Side-chain choices for a minibinder against glyoxalase

This site on glyoxalase asks a binder to cover hydrophobic patches on strands and helices while also accommodating the charged side chains and exposed loop backbone around them. Burying nonpolar surface is generally rewarding, but taking water away from a polar group is costly unless a new partner replaces it.

Target sequence: MEDTNTVIKPTAPTSEDANLRFKKIDHIAIAVSNLDQAITFYSSQLGFTLQRRLNVAGKKTGMISAEMERDGLKFVLCQGTEPESQVSRLVAEFGPGVAHIALEVDEVEVAAKALAQRGLQFDTSVINGGSLKQIFSSRDPNSGMSFEFIERHGEQGFLEENVHELFAQLEKSGAY

The starting binder, 79 residues forming two helices: GMTPAQRREAESLVRQLQKRLSDLKMLRRLLEENIADLEARGDGESFKGEYLKMALIETEQDIAKTQGMIARLRDALAQ

Predicted complex (target, then binder):
């Protein structure tokens, strides 16, 4: 029976889709025209803290970047260093805006398999650094958007805090 | 000197930092490999290539910081 009033049955997910969970946006990379002005905007008006500033030199072109963090939210602001830099070209073509979104997943290998079955192309292999695993999708030519998928095993910040706490104890007692 | 409890904690921290250092060195190698692959495809100066190079610099800084913490703990343990 072809009844136009029939409730559309949703398509069941594949078994790999059942394991595909986006936990949060880990960070967003934003192409900007002027990095110092963007840092000032995010810090002065939005209250973000500059965490790290880098100069990424390529053979012919490069970019400068600033990681801005507040309340677990991270923005990576990027400016090209030459008009020929890819960030500069993205800004010239599309205006300043989001160039990259990183999504946290439970298991990168599982997520990558599920996403590949949906047709997503990847530019990298799984970059498995143990406590941090990453994979990077190809840029979508229609939207200009690319994605990163990150798996974190999140004890790294506690490790630094524990080292600092131990030395604070030693300094207070005169042991160090 | 350290109390026995502080010494045990320092030794445990060294082991954990050594594991982190091993993980960071693996990440550095794999980032270098993926950057080289992008460069071979002509995509090394794409936004993705620049982003991976940024991640590599961050990883190198984290390696240096981790090595520094290990060295401080070893110095404290030697006293």
């Amino acid at each position: 029976m072809e009844d136009t009033n029939t409730v559309i049955k949703p398509t069941a997910p594949t078994s790999e889709d059942a394991n595909l969970r986006f936990k949060k946006i880990d960070h967003i990379a934003i192409a900007v025209s002027n990095l110092d002005q963007a840092i000032t905007f995010y810090s002065s008006q939005l209250g973000f803290t500059l965490q790290r500033r880098l100069n990424v030199a390529g053979k012919k072109t490069g970019m400068i970047s600033a990681e801005m963090e507040r309340d677990g939210l991270k923005f990576v602001l990027c400016q090209g260093t030459e008009p020929e830099s890819q960030v500069s070209r993205l800004v010239a073509e599309f205006g300043p805006g989001v160039a990259h979104i990183a999504l946290e997943v439970d298991e990168v290998e599982v997520a990558a398999k599920a996403l590949a079955q949906r047709g997503l192309q990847f530019d990298t292999s799984v970059i498995n650094g143990g406590s941090l695993k990453q994979i990077f999708s190809s840029r979508d030519p229609n939207s200009g958007m690319s994605f990163e998928f990150i798996e974190r095993h999140g004890e790294q910040g506690f490790l630094e805090e524990n080292v600092h706490e131990l030395f604070a104890q030693l300094e207070k007692s005169g042991a160090y | 000197g350290m109390t026995p409890a502080q010494r045990r904690e320092a030794e445990s921290l060294v082991r954990q930092l050594q594991k982190r250092l091993s993980d960071l060195k693996m990440l550095r190698r794999l980032l270098e490999e993926n950057i080289a692959d992008l460069e071979a495809r002509g995509d090394g100066e794409s936004f993705k290539g620049e982003y991976l190079k940024m991640a590599l610099i961050e990883t190198e800084q984290d390696i240096a910081k981790t090595q520094g913490m290990i060295a401080r703990l070893r110095d404290a343990l030697a006293q």

All structures and outcomes here come from calculation, so each verdict reflects a prediction and no affinity has been measured. Mutations are always in the binder. Each candidate is built on and compared with the baseline, the best design so far, initially the starting binder.

Q: What does A10S, in the first helix, do?

A: Predicted binding is greatly reduced. A10 only grazes target L166, yet with serine the calculation finds no reliable placement for the binder. So light a contact hardly explains the loss, though serine's polarity and lower helix propensity may contribute.

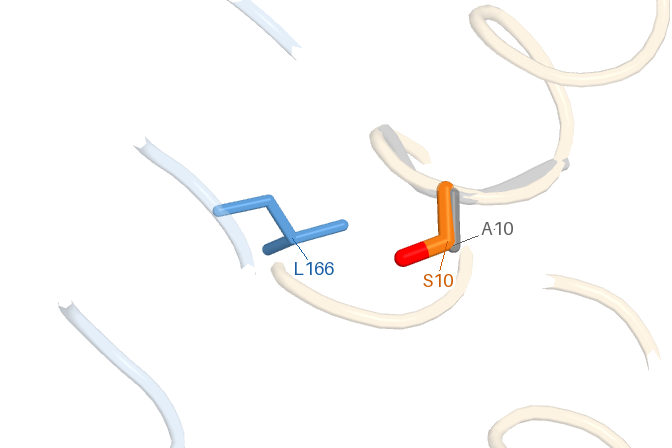
A10S overlaid on the baseline near target L166, with the old side chain gray, the new one orange and target residues blue. The close-ups each come from a single predicted structure, whose polar contacts are dashed; the description keeps to bonds found in a majority of the models.

Q: How does D23Y in the first helix fare together with S46N in the connecting loop?

A: The pair is strongly disfavored by the calculation. In the baseline, D23 rests against target G129 and G130, while S46 brushes target Q86. The candidate has no dependable bound structure. Tyrosine may be too bulky beside the glycine loop, but the two mutations cannot be judged separately.

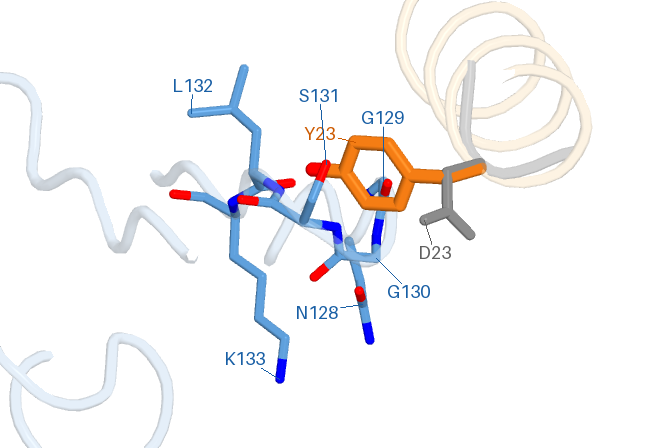
D23Y overlaid on the baseline beside target residues N128 through K133.

Q: What follows from Q61E, in the second helix?

A: Predicted binding is essentially unchanged, and the baseline stays. Q61 lightly touches target R52 and L54, whereas glutamate forms a salt bridge with R52. Elsewhere, binder R20 loses contact with target L159. The new bridge may only repay the cost of dehydrating its charges, especially as binder D62 already pairs with that arginine.

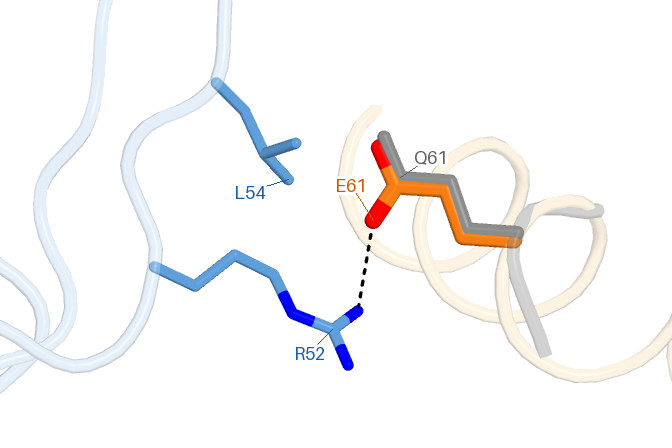
Q61E with target R52 and L54.

Q: How does the second helix respond to L73V?

A: The predicted effect is large and negative. L73 lies against target F167, and the valine candidate cannot be placed with confidence. Shorter and branched nearer the backbone, valine probably reaches the ring less well and supports the helix less.

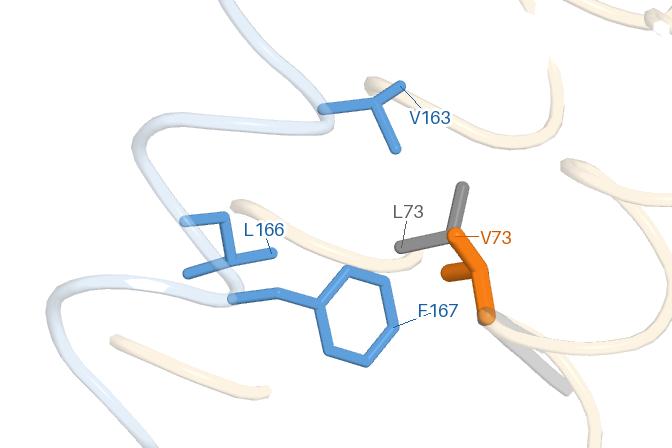
L73V overlaid on the baseline near target V163, L166 and F167.

Q: What happens with D23N and R72W, one in each helix?

A: This candidate is a much poorer predicted binder. D23 ordinarily meets target G129 and G130, and R72 leans on target F167, but no trustworthy model shows their replacements. Either lost charge, or the bulk of tryptophan, could be responsible.

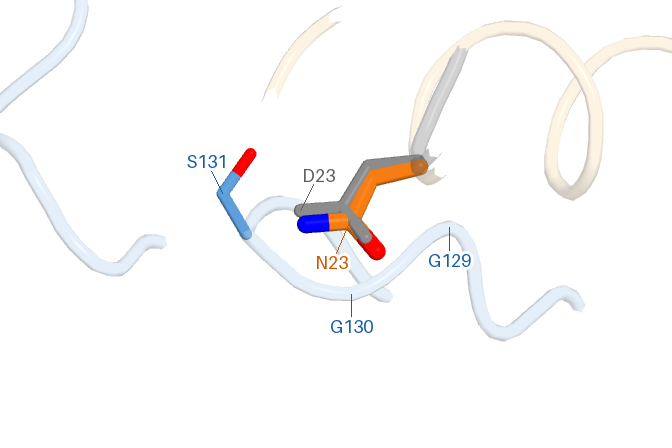
D23N overlaid on the baseline beside target G129, G130 and S131.

Q: What about L13M with D23T, both in the first helix?

A: Predicted binding is far weaker. L13 sits against target N162 and V163, and D23 against the target's glycine loop, while the candidate's arrangement is uncertain. Methionine is more flexible than leucine, and threonine removes a charge and adds branching. Since D23 changes only alongside other mutations, these results do not prove that aspartate is required.

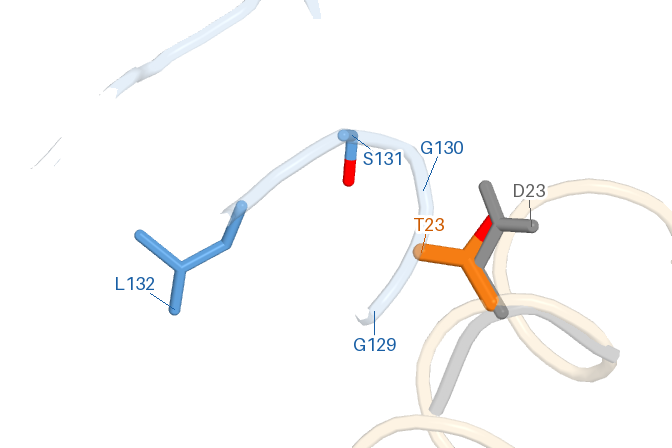
D23T overlaid on the baseline beside target G129 through L132.

Q: How does L27F, in the first helix, compare with the baseline?

A: It is heavily disfavored by the calculation. L27 contacts target G129, and phenylalanine yields no convincing complex. Glycine has no side chain, so the leucine lies directly against backbone, where a larger, rigid ring may lack room.

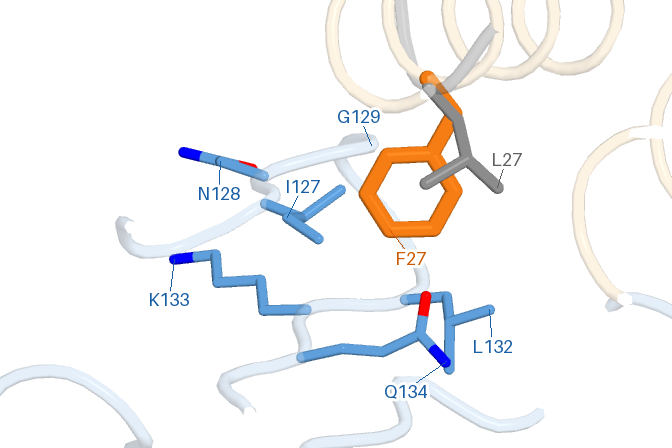
L27F overlaid on the baseline near target I127 through G129 and L132 through Q134.

Q: What is the effect of F47D, at the beginning of the second helix?

A: Predicted binding is reduced. F47 nestles among target C78, V87, L90 and A99, whereas aspartate merely skims target Q86. The binder shifts: its D23 leaves the target's glycine loop and approaches the like charge of target E155, and its L30 loses target I127. A small, charged group appears unable to replace a ring in this hydrophobic pocket.

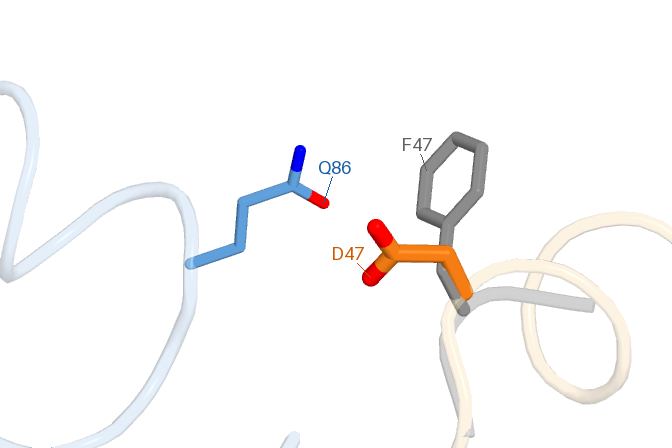
F47D near target Q86, with the baseline overlaid on the candidate's pose.

Q: What comes of combining E58Q and L73F in the second helix?

A: The predicted effect is strongly negative. Q58 keeps the contacts with target R52 and L54 while removing a like charge near target E67. F73 retains target F167 and also reaches V163 and L166. However, binder E45 loses a hydrogen bond to target T61, and binder A76 loses target F167. These mixed changes do not readily explain so large a drop, and they show that added contacts need not mean a better fit.

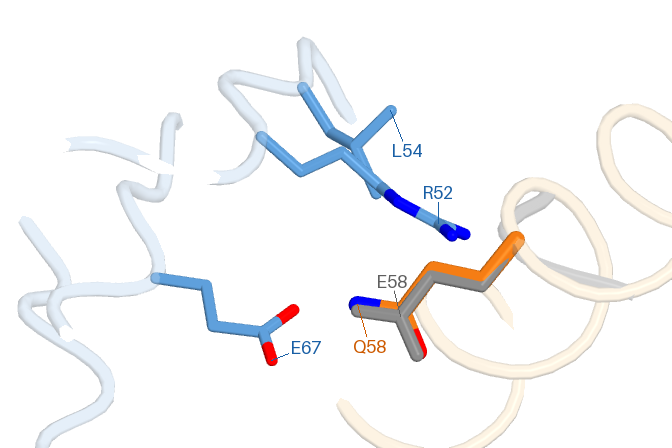
E58Q with target R52, L54 and E67.

Q: How does R72L, in the second helix, fare alone?

A: It makes a far poorer predicted binder. R72 lies along target F167, and with leucine the binding mode is unresolved. Arginine's long, positively charged side chain may suit this aromatic surface in a way that hydrophobicity alone cannot, which would also fit the candidate containing R72W.

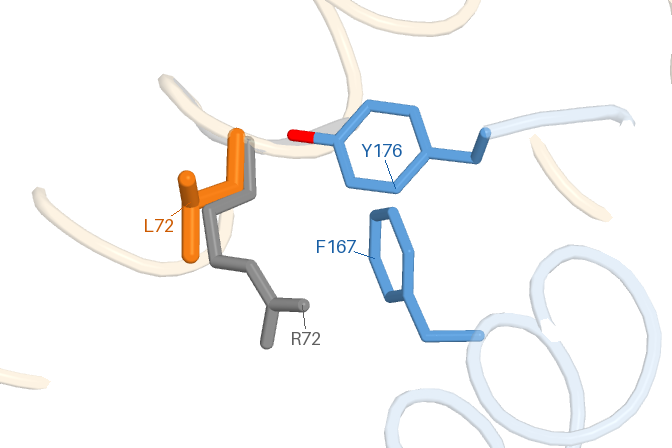
R72L overlaid on the baseline near target F167 and Y176.

Q: What does L13P do in the first helix?

A: Predicted binding is sharply reduced. Leucine covers target N162 and V163, while proline gives no reliable complex. Proline lacks the backbone NH needed for helical hydrogen bonding, so it probably distorts the helix as well as removing leucine's contacts.

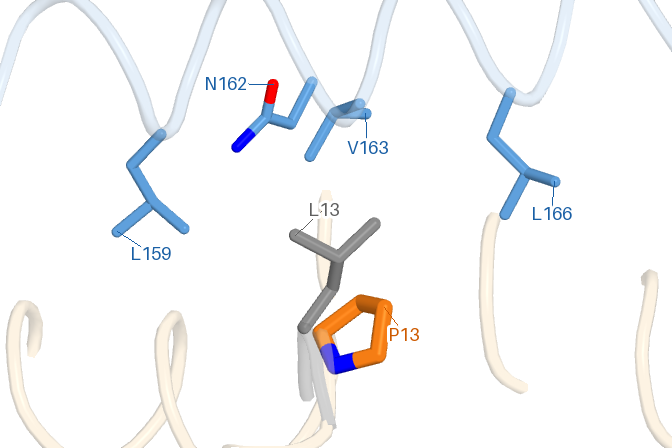
L13P overlaid on the baseline near target L159, N162, V163 and L166.

Q: And L13H in the first helix with M69G in the second?

A: The calculation strongly disfavors them. L13 and M69 converge on target V163, with M69 also touching target E160. The new contacts cannot be assigned confidently. A polar histidine and a glycine plausibly strip away that hydrophobic cover, though their separate shares are unknown.

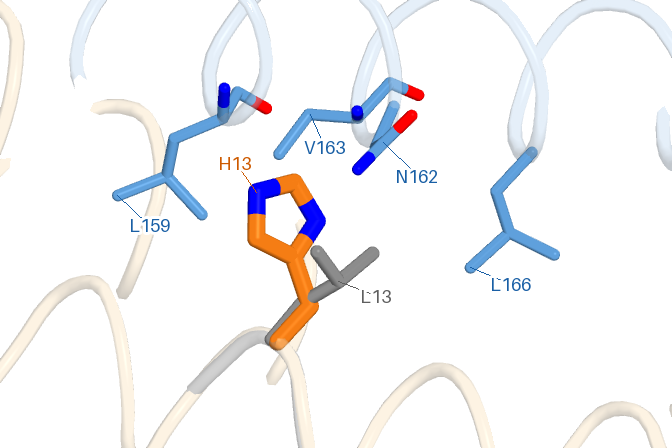
L13H overlaid on the baseline near target L159, N162, V163 and L166.

Q: What results from E50M, early in the second helix?

A: Predicted binding is improved, and this candidate becomes the baseline. E50 touches target G62 and M63; methionine keeps both and extends to target V56 and G58. Binder E39 also gains a salt bridge with target K59, and binder E45 settles against target G58 and K59. A flexible, uncharged side chain likely suits this largely nonpolar patch better than a carboxylate.

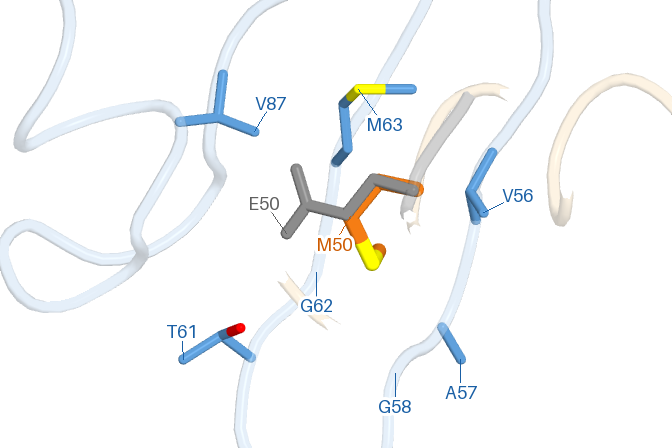
E50M among target V56, A57, G58, T61, G62, M63 and V87.

Q: With M50 in place, what do D43M in the loop and K48N in the second helix do?

A: The predicted effect is positive, and both are carried forward. D43 has no persistent target contact, but M43 rests against target D123. N48 replaces lysine's salt bridge to D123 with a hydrogen bond, keeping the contact with target F136 and the hydrogen bond to target S137's backbone. Binder L38 also reaches D123, while binder F47 trades target A29 and C78 for H100. A closer fit around D123 may outweigh the lost ion pair, but neither mutation can be credited alone.

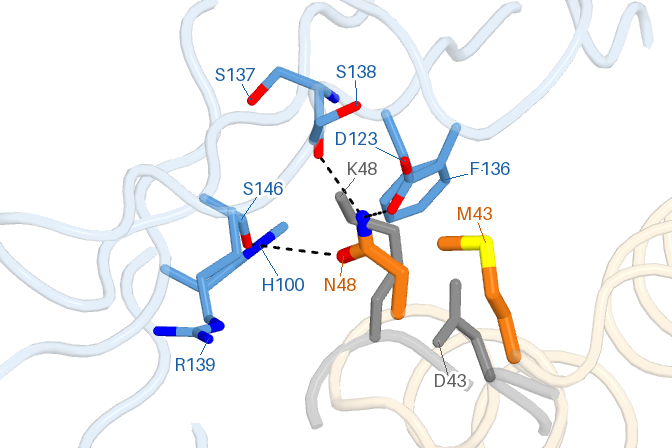
D43M and K48N with target residues including H100, D123, F136 and S137.

Q: How does M69I, in the second helix, affect this baseline?

A: Predicted binding is about the same, so methionine stays. Isoleucine keeps target V163 but loses E160. The bridge from binder E39 to target K59 also disappears, as does binder A76's contact with target F167. Hydrophobic cover for V163 may be what matters here, something isoleucine supplies and glycine cannot.

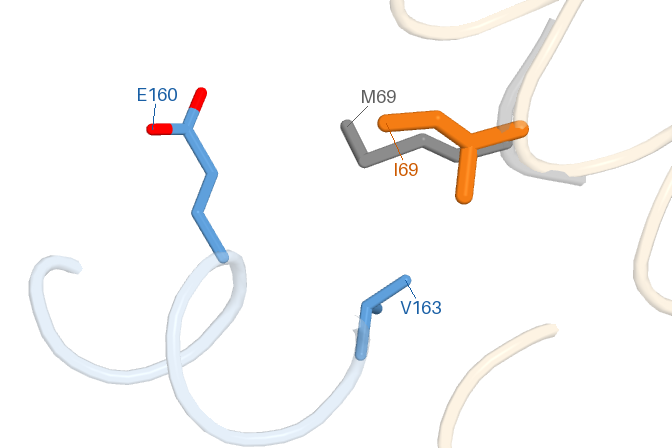
M69I with target E160 and V163.

Q: What does L30S do in the first helix?

A: It is favored by the calculation and joins the baseline. Serine preserves leucine's contacts with target I127 and N128 and adds a hydrogen bond to the N128 backbone. Binder M26 gains target N128 and binder L52 gains target I127, although binder D23 loses target G130 and its bond to the S131 backbone. A small hydroxyl group seems well matched to this loop's exposed backbone.

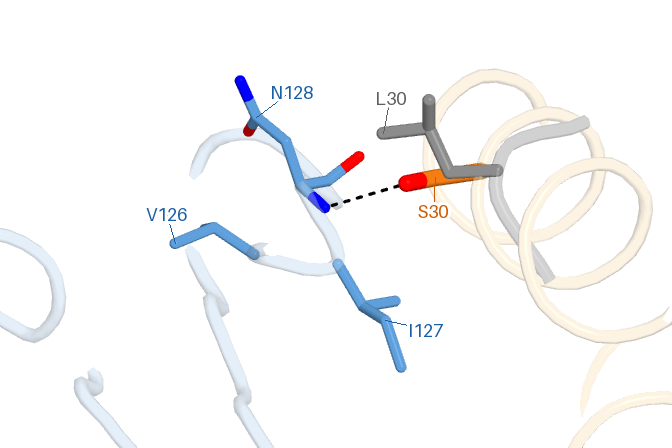
L30S beside target V126, I127 and N128.

The best design of the series carries L30S, D43M, K48N and E50M. Its predicted binding is far stronger than that of the starting binder, and its interface is modelled with confidence.

Final sequence: GMTPAQRREAESLVRQLQKRLSDLKMLRRSLEENIADLEARGMGESFNGMYLKMALIETEQDIAKTQGMIARLRDALAQ

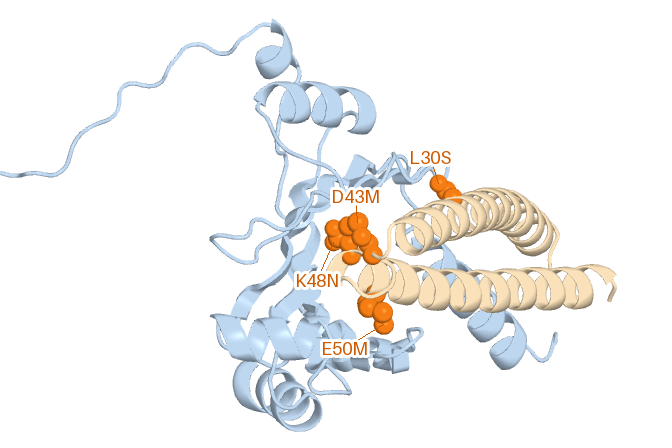
The whole final complex, with the target pale blue, the binder pale orange and side chains that differ from the start as orange spheres.

The predictions favor a hydrophobic center on the binder's second helix: a ring at F47 against target V87, A99 and H100, and methionine at position 50 against target V56 and M63. Binder Y51 and M54 extend this center, though neither is varied. Against the target helix bearing V163 and F167, the preferred binder residues are alanine at 10, leucine at 13 and 73, methionine or isoleucine at 69, and arginine at 72.

Along the target loop from D123 to S131, the calculation favors leucine at binder position 27, a small hydrogen-bonding serine at 30, and M43 together with N48, while D23 is best retained on the limited evidence. It argues against acidic side chains at 47 and 50, proline at 13, an aromatic ring at 27, and shorter side chains at 72 and 73. An extra salt bridge or a broader contact does not by itself ensure stronger predicted binding.